Mutations in a nanobody against a single-stranded DNA-binding protein

The target is the single-stranded DNA-binding protein from Thalassotalea; the sequence shown may be one domain of it. Residues are numbered sequentially along each chain shown.

Target sequence: MGHSTPDHKWQQCQLVLAGNLVAKPDIRYRANPAIPVCEFVIATHHRWFDKSSNSFKDWTTYLTCFAQGDMLEREFIHADKGQLVMLTGKLSGDGNKHLVWVNDISVLGKGLAQSINQLHMQATLVSEVKLMQTQNNVAMAEFTIQCRQSGMPAKYASVQRLVHVFGKSAQYLADKAQTGQQLLLEGHLAQQNEQKQLQLIDTRRVIICPE

Starting nanobody sequence: EVQLQASGGGLVQAGGSLRLSCAASGRTSDIFAMAWFRQAPGKEREFVTAIDVNRGILSYTDSVKGRFTISRDNAKNTVYLEMNSLKPEDTAVYYCATATNPSHLSITDEEIYNYWGQGTQVTVSS

A model of the two together, with the target as the first chain:
Amino acid sequence: MGHSTPDHKWQQCQLVLAGNLVAKPDIRYRANPAIPVCEFVIATHHRWFDKSSNSFKDWTTYLTCFAQGDMLEREFIHADKGQLVMLTGKLSGDGNKHLVWVNDISVLGKGLAQSINQLHMQATLVSEVKLMQTQNNVAMAEFTIQCRQSGMPAKYASVQRLVHVFGKSAQYLADKAQTGQQLLLEGHLAQQNEQKQLQLIDTRRVIICPE
Amino acid sequence: EVQLQASGGGLVQAGGSLRLSCAASGRTSDIFAMAWFRQAPGKEREFVTAIDVNRGILSYTDSVKGRFTISRDNAKNTVYLEMNSLKPEDTAVYYCATATNPSHLSITDEEIYNYWGQGTQVTVSS
Repeated sequence: MGHSTPDHKWQQCQLVLAGNLVAKPDIRYRANPAIPVCEFVIATHHRWFDKSSNSFKDWTTYLTCFAQGDMLEREFIHADKGQLVMLTGKLSGDGNKHLVWVNDISVLGKGLAQSINQLHMQATLVSEVKLMQTQNNVAMAEFTIQCRQSGMPAKYASVQRLVHVFGKSAQYLADKAQTGQQLLLEGHLAQQNEQKQLQLIDTRRVIICPE
Repeated sequence: EVQLQASGGGLVQAGGSLRLSCAASGRTSDIFAMAWFRQAPGKEREFVTAIDVNRGILSYTDSVKGRFTISRDNAKNTVYLEMNSLKPEDTAVYYCATATNPSHLSITDEEIYNYWGQGTQVTVSS
């Protein structure tokens, strides 16, 4: 049995999160085979100093995560609301619901007001780059990326996300980036609305890969 | 569940100014973006400007950059469009719109807006 053009252009996506469980995990079992599964939410906290108001600002990002398998039957099955967890994962979901696909998870004890939210990934630019600005007139570029990942069921293997790039890099990307190019992204996972499960990527650095 | 009332249109000479207002009422807590679109006679409705109310991101179509300013009341239920240096090409019905269901699409994309005002006429004479 042959295949004519297998796609060997897999892209990496590595997410590290540390945050607090929003609720006690509800572990359930799929049938055939029986595998434990859990969808849960963690809260990650961000604090920054805002020069315009000369004060600290706080922001909480809620991230929906999906985990399965033996990792759920170790410490996580005993976890409670408010406990700190640390996980590694990658982006998943579909156009209506974005998820973090969990690769591994640890329960670390009492919750903290500090968090880790670090994303490093390869991606394909699939939209034009739109140049925008903040209310404080800082340049911002907005575009959509696609990431194709191995090691996941086919229906979850390709994801799209909205990406924001601030500052001088925004103008550079608006001028230079073209649909179809490969990008390297460094940043963190954010959301547009606390009550919706749609994610975007706030970047620290974006690199256009050579052809 | 969101109602939008646009106002402030009218007739103005080229080079003049107008300020449009759009007041939102009803279930406004879910609004994450507010925008102005316009439709000139015989043309398709086009994007003018938008604000992401949660992230503070603004966008303007190229033809209005530097002339139009979108802003929002501290109460966050009213959006304004300050239009300066008006040109006859700006003549259109101006529509305000809001989005309540976040999307992976840009705030410049018309399809994310699920509530629309009735529009207000702006006419710029030579």

Nothing here was measured in a laboratory: the structures are computed, and each effect was called from how a structure prediction model scored the interface.

The first trial was L58H, made in the starting nanobody, which served as the first reference. L58 sits in CDR2, the second of the binder's three variable loops. Its backbone paired with the backbone of the target's Q133, and its side chain lay against T134 and Q135. With histidine there, the modelled interface deteriorated severely, and the model no longer settled on a convincing placement for the nanobody. Histidine is more polar than leucine, which may have suited this spot poorly, but the contacts alone do not explain so large a loss. The reference stayed as it was.

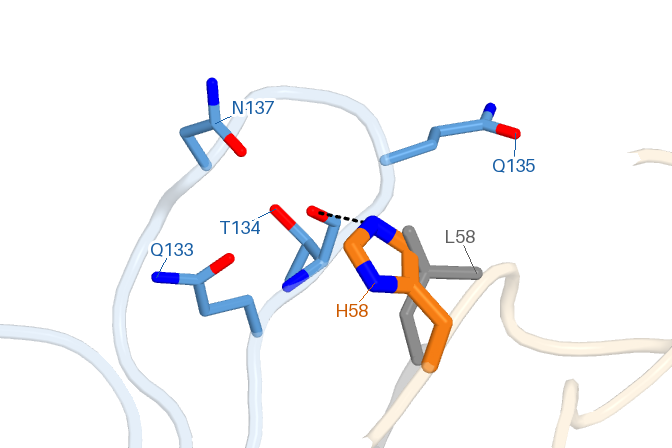
Close-up of L58H, with the old side chain in gray, the new one in orange and the target's Q133, T134, Q135 and N137 in blue. Dashes in these pictures mark polar contacts in a single prediction; the discussion ignores those that don't recur across predictions.

Trial 2 was I57T, one position earlier in CDR2. In the reference, I57 rested on three non-polar target residues, M132, M140 and F166. Threonine made the nanobody far less likely to bind, by the model, and again no trustworthy pose emerged. Threonine is smaller and carries a polar hydroxyl group, so it probably could not replace the greasy contact that isoleucine gave. The reference was kept.

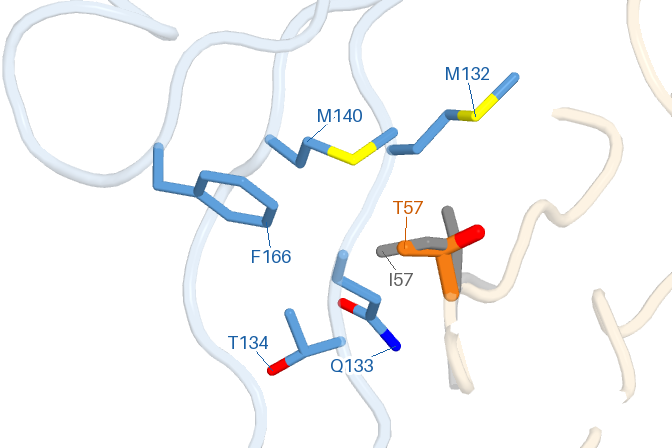
Close-up of I57T, with the target's M132, Q133, T134, M140 and F166.

Trial 3 was I51F, also in CDR2. I51 only grazed the target's Q135. The change left predicted binding essentially unchanged, so the reference stayed in place. The larger phenylalanine did make firmer contact with Q135, but one more contact between an aromatic ring and a polar side chain seems to have been worth little.

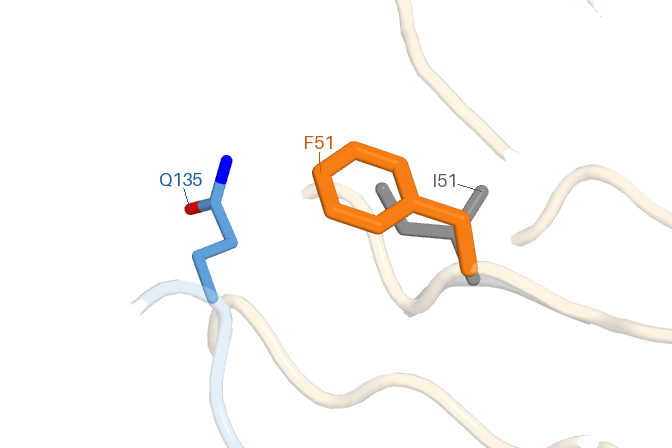
Close-up of I51F, with the target's Q135.

Trial 4 joined two CDR2 mutations, N54L/G56T. N54 lightly touched the target's Q192 and N193, while G56 paired backbone to backbone with Q135. Predicted binding was sharply reduced, and the model gave no reliable pose from which to read new contacts. Leucine put a non-polar side chain beside polar target residues, and threonine added bulk where glycine had none. Either could have done the harm, and the trial cannot separate them. The pair was not carried forward.

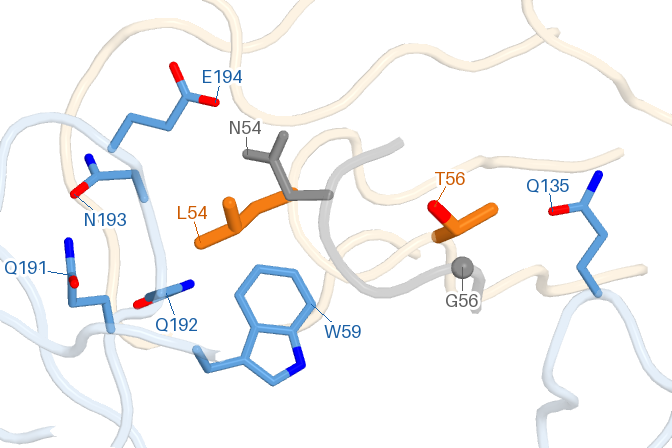
Close-up of N54L/G56T, with the target's W59, Q135, Q191, Q192, N193 and E194.

Trial 5 was D52M, again in CDR2. D52 had no steady contact with the target. Predicted binding improved, and the nanobody carrying M52 became the new reference. The methionine lay against the target's H164. Elsewhere, H104 in CDR3 gained a hydrogen bond from its backbone to T144, contact with T144 and a side-chain hydrogen bond to Q160, while P102 lost its contact with K196. A long, flexible, non-polar side chain probably made use of a position where the aspartate had been idle.

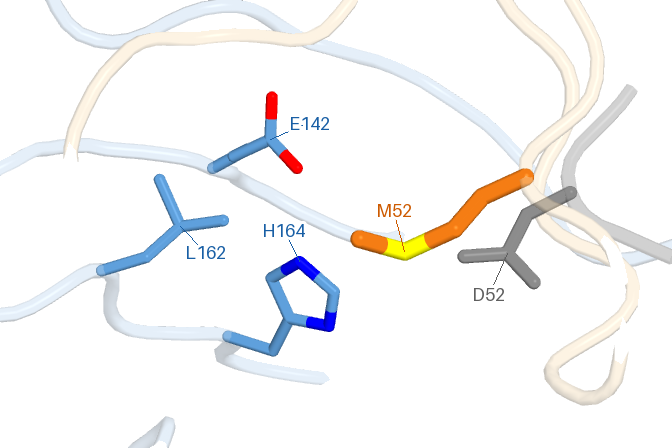
Close-up of D52M, with the target's E142, L162 and H164.

Trial 6 returned to position 57 with I57W. The isoleucine still rested on the target's M132, M140 and F166. Tryptophan left the nanobody far less likely to bind, by the model, with no dependable placement. Tryptophan is non-polar enough for such neighbours but much larger than isoleucine, so size is the likelier problem. The reference did not change.

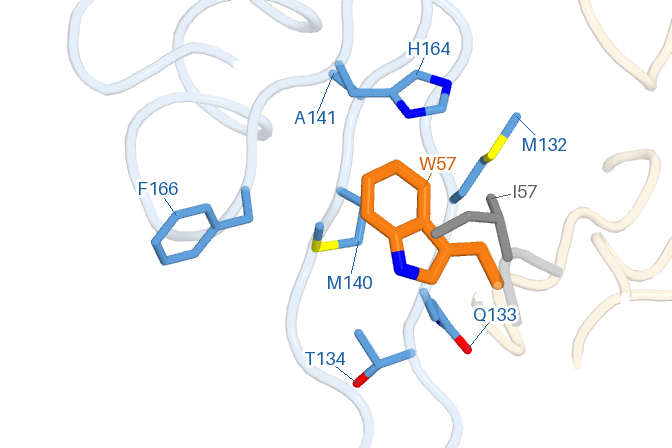
Close-up of I57W, with the target's M132, Q133, T134, M140, A141, H164 and F166.

Trial 7 combined N54V/L58F. N54 now did no more than brush the target's E194, and L58 kept its backbone pairing with Q133 and its contact with Q135. The modelled interface deteriorated, though a pose survived. V54 touched Q192 and E194 only lightly; F58 kept the backbone pairing and lay against both T134 and Q135. Since the listed contacts were held or even extended, they do not account for the loss, and neither mutation can be blamed alone. The reference remained.

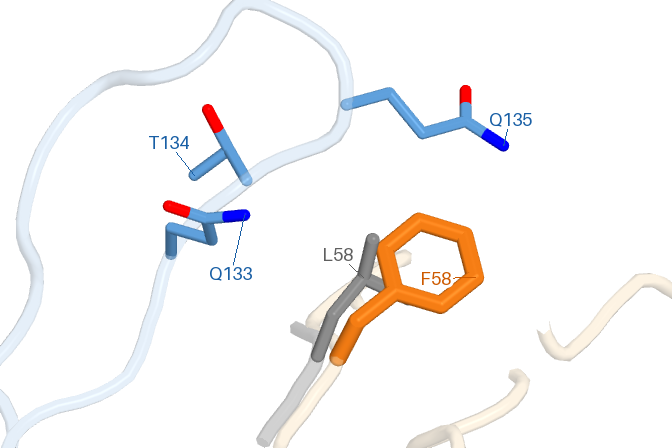
Close-up of L58F, with the target's Q133, T134 and Q135.

Trial 8 was L58V/H104Y, one mutation in CDR2 and one in CDR3. L58 made the same contacts as before. H104 made a backbone hydrogen bond to the target's T144, lay against T144, Q160 and R161, and hydrogen-bonded to Q160 through its side chain. Together the mutations reduced predicted binding and were dropped. V58 kept the backbone pairing with Q133 and touched Q133 and Q135. Y104 kept the same neighbours, its side chain now bonding to the backbone of Q160. Here too the contacts offer no explanation, and the two effects cannot be told apart.

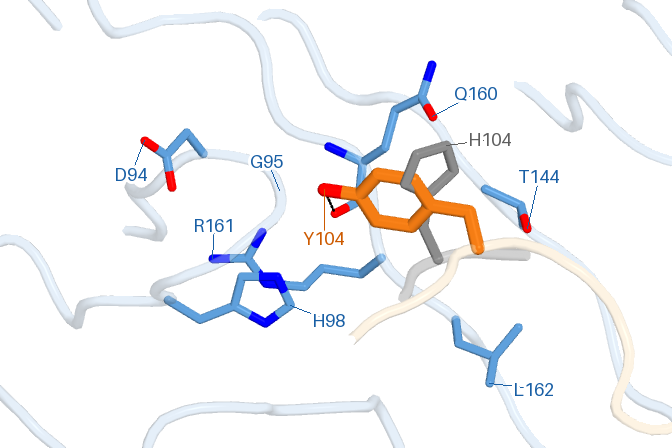
Close-up of H104Y, with the target's D94, G95, H98, T144, Q160, R161 and L162.

Trial 9 was S59V in CDR2. S59 lay against the target's M132. The nanobody became more likely to bind, by the model, and V59 was carried into the new reference. Valine touched both M132 and M140, a plausible gain from placing a non-polar side chain beside two methionines. The pose also shifted its contacts: M52 reached M140 and N54 rested on Q192 and N193, while R55 lost its contact with H164, G56 its backbone pairing with Q135, and I57 its contact with M132.

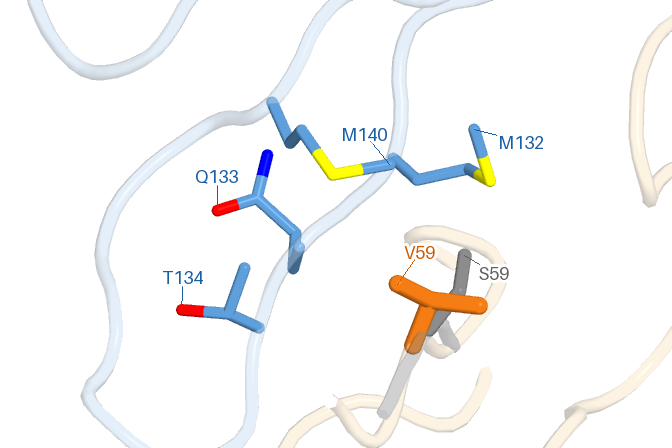
Close-up of S59V, the old binder laid onto the new pose, with the target's M132, Q133, T134 and M140.

Trial 10 was H104V in CDR3. H104 made its backbone hydrogen bond to the target's T144, lay against T144 and Q160, and hydrogen-bonded to Q160 through its side chain. The modelled interface improved, and V104 joined the reference. Valine cannot make that side-chain bond, but the backbone bond to T144 remained, and the side chain touched T144, Q160 and R161. A compact non-polar side chain may simply suit this spot better than a polar ring.

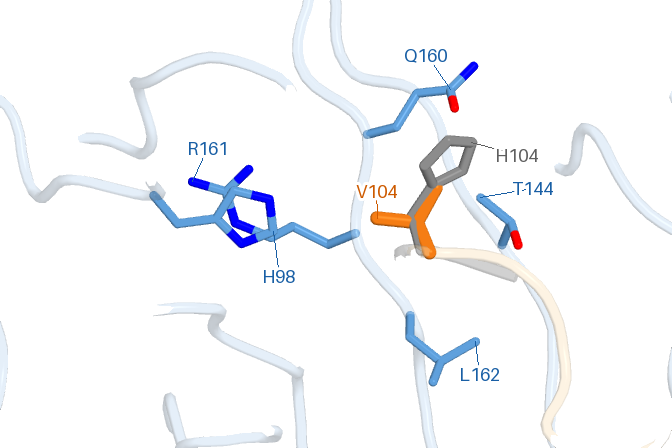
Close-up of H104V, with the target's H98, T144, Q160, R161 and L162.

Trial 11 paired I57L/V104W. I57 now rested on the target's F166 alone, and V104 had the contacts just described. Predicted binding was reduced, and the reference stood. L57 still touched F166. W104 kept the backbone bond to T144 but turned to D94, G95 and H98, giving up Q160 and R161. Two other binder contacts disappeared, F47 with M132 and S106 with E142. Tryptophan's bulk may have forced the rearrangement, but the share due to leucine is unknown.

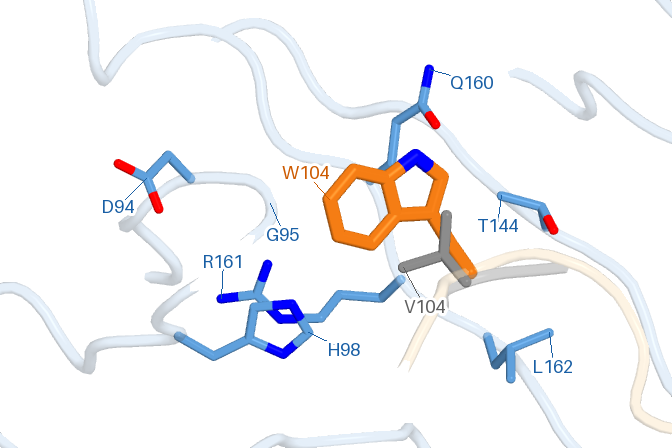
Close-up of V104W, with the target's D94, G95, H98, T144, Q160, R161 and L162.

Trial 12 was P102N in CDR3. P102 lay against the target's K196 and L198. Predicted binding held level, and the reference was retained. Asparagine kept both contacts, touched N96 and formed a side-chain hydrogen bond to the backbone of N96. That extra polar contact seems to have counted for little.

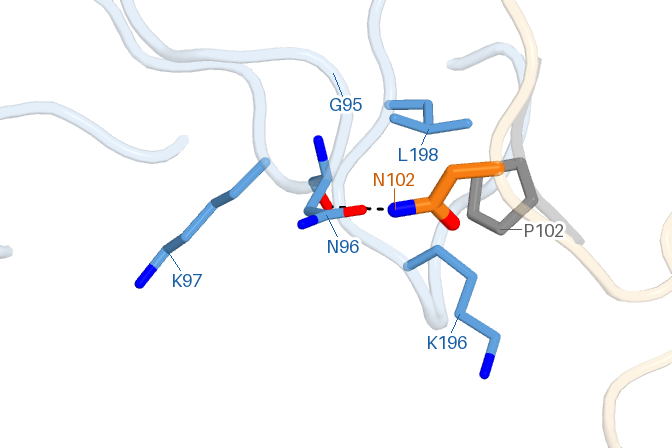
Close-up of P102N, with the target's G95, N96, K97, K196 and L198.

Trial 13 was L58R. In the current reference, L58 made its backbone hydrogen bonds to the target's Q135 rather than Q133, and its side chain lay against Q135. Arginine left the prediction where it was, so the mutation was not adopted. R58 repeated all of these contacts, and P102 regained one with N193. The backbone bonds do not depend on the side chain, which may be why the swap was tolerated.

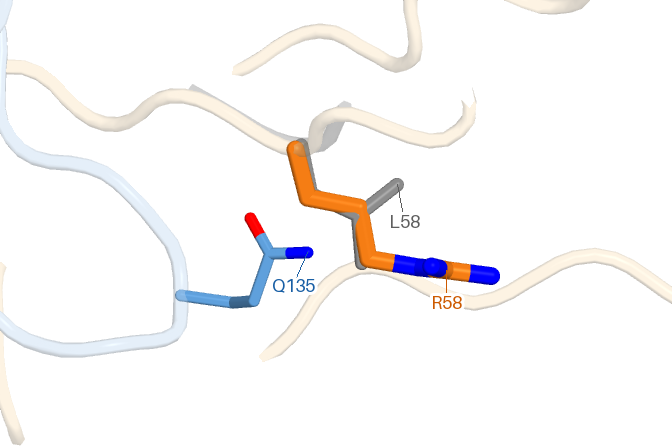
Close-up of L58R, with the target's Q135.

Trial 14 was F32L in CDR1, the first variable loop. F32 lay against the target's N193. The mutation caused a large drop in predicted binding, and the reference was kept. L32 had no steady contact with the target, and F47, M52 and V59 lost contacts with M132, M140 and M140 respectively. Leucine is non-polar too, but smaller and without a ring, so the aromatic bulk of phenylalanine probably mattered.

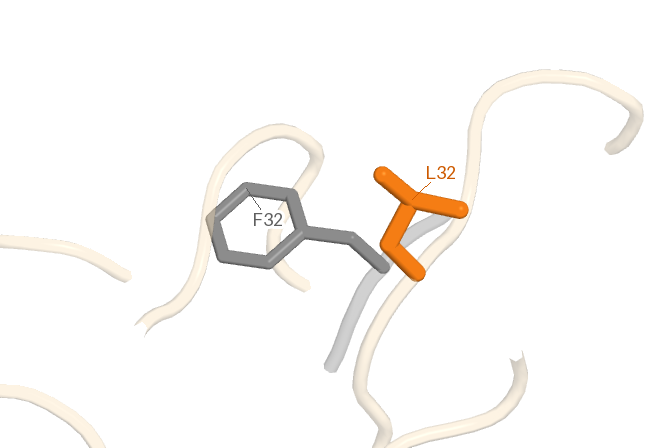
Close-up of F32L, the old binder laid onto the new pose, with no target residue close enough to be drawn.

Trial 15 was D109E in CDR3. D109 had no steady contact with the target in this reference, although in the starting design it had formed a salt bridge with K130. The outcome was a match for the reference, which was retained. The longer glutamate, with the same negative charge, did form a salt bridge with K130, but F32 lost its contact with N193 and N54 its contact with Q192. These changes may have offset one another.

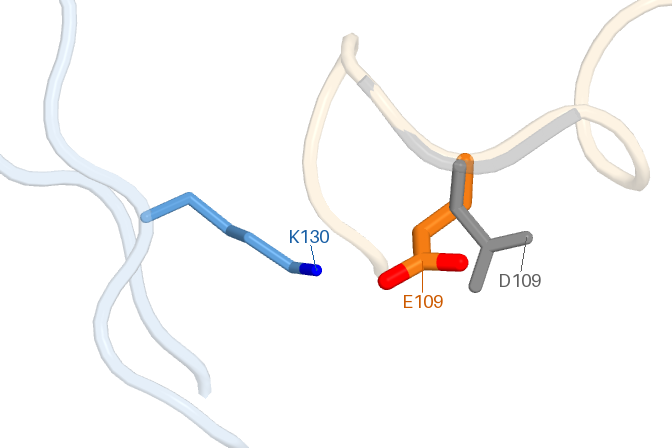
Close-up of D109E, with the target's K130.

Trial 16 was N54H/G56R in CDR2. N54 lay against the target's Q192 and N193, and G56 only skimmed Q135. Predicted binding improved, and both mutations entered the reference. H54 touched W59, Q191, Q192, N193 and E194 and hydrogen-bonded to Q191; R56 also lay against W59. Y60 lost its contact with Q135. Histidine, both aromatic and polar, plausibly suits a tryptophan set among polar residues, but the trial does not show how much each mutation contributed.

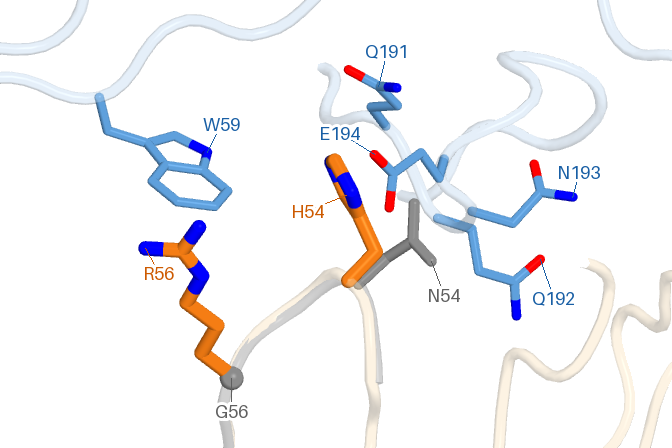
Close-up of N54H/G56R, with the target's W59, Q191, Q192, N193 and E194.

Trial 17 was H54Y, which exchanged the new histidine for tyrosine. H54 had the contacts just listed. The model rated the two about equally, and H54 stayed. Y54 kept every one of those contacts and added a side-chain hydrogen bond to the backbone of T60. Elsewhere V104 gained contact with R161 and I57 lost F166. Tyrosine is likewise aromatic and polar, which fits the even result.

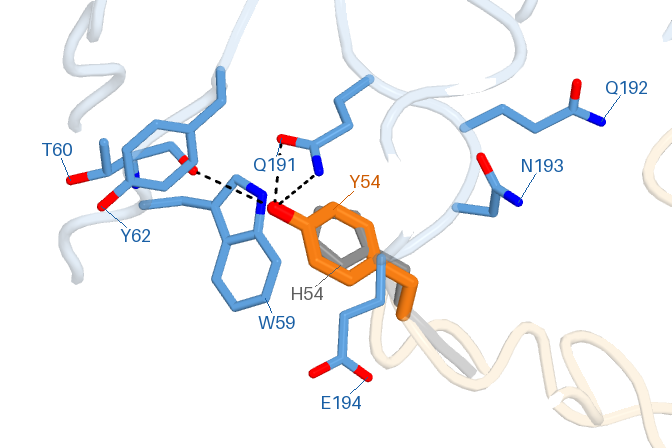
Close-up of H54Y, with the target's W59, T60, Y62, Q191, Q192, N193 and E194.

Trial 18 was T108H in CDR3. T108 lay against the target's M132. Predicted binding did not move appreciably, and the reference was left alone. H108 touched K130 as well as M132, but histidine beside a positively charged lysine is not an obvious gain.

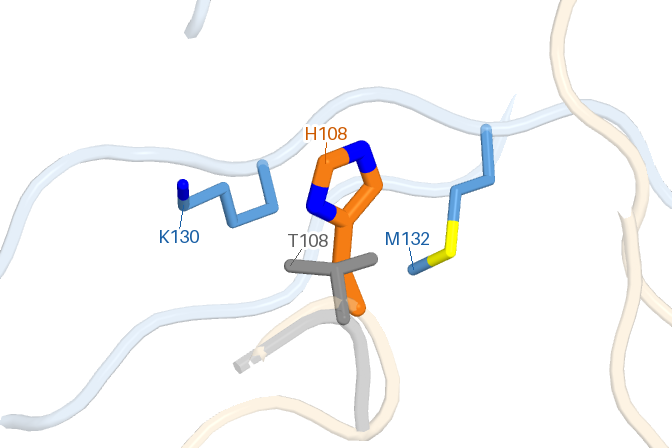
Close-up of T108H, with the target's K130 and M132.

The best design overall was therefore the one from trial 16, which carries D52M, N54H, G56R, S59V and H104V. Its predicted improvement over the starting nanobody was large, and its modelled interface was confident.

Final nanobody sequence: EVQLQASGGGLVQAGGSLRLSCAASGRTSDIFAMAWFRQAPGKEREFVTAIMVHRRILVYTDSVKGRFTISRDNAKNTVYLEMNSLKPEDTAVYYCATATNPSVLSITDEEIYNYWGQGTQVTVSS

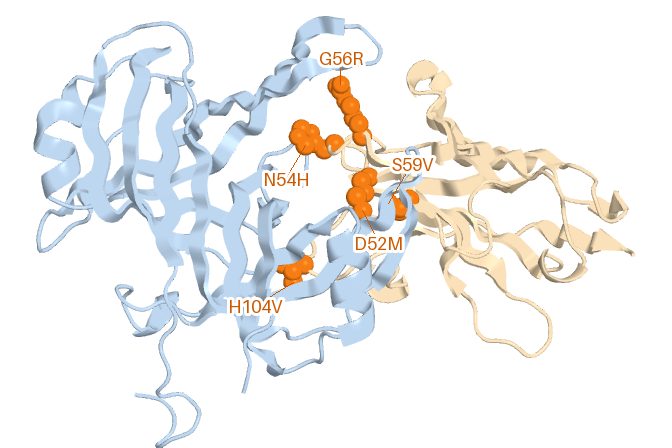
The whole final complex, with the target in pale blue, the binder in pale orange and the side chains that differ from the start as orange spheres.

For this target, the predictions favor a CDR2 that is non-polar where it meets M132, M140, H164 and F166. Methionine at 52 and valine at 59 each improved the prediction alone. Position 57 favors isoleucine: threonine and tryptophan were both severe losses, and leucine was tried only alongside a loss-making partner change, so it remains open.

At position 54, near W59 and the polar stretch from Q191 to E194, the predictions favor a side chain both aromatic and polar, histidine or tyrosine. Leucine and valine came with losses there, but always beside a second mutation. Arginine at 56 was part of an improvement and threonine part of a large loss, neither tested alone. Position 58 is best left as leucine; arginine was tolerated in a later reference, whereas histidine was very damaging in the first.

In CDR1, F32 should keep its aromatic ring. In CDR3, position 104 favors a small non-polar side chain such as valine, with tyrosine and tryptophan doubtful because each was tried in a pair. Positions 51, 102, 108 and 109 accepted the single changes tried without clear gain, and at 109 both acids can pair with K130. R55, which in the final model forms a salt bridge with D202 and a hydrogen bond to H164, was never varied; its charge match is a sensible reason to keep it. Above all, a new contact was no guarantee of a better prediction.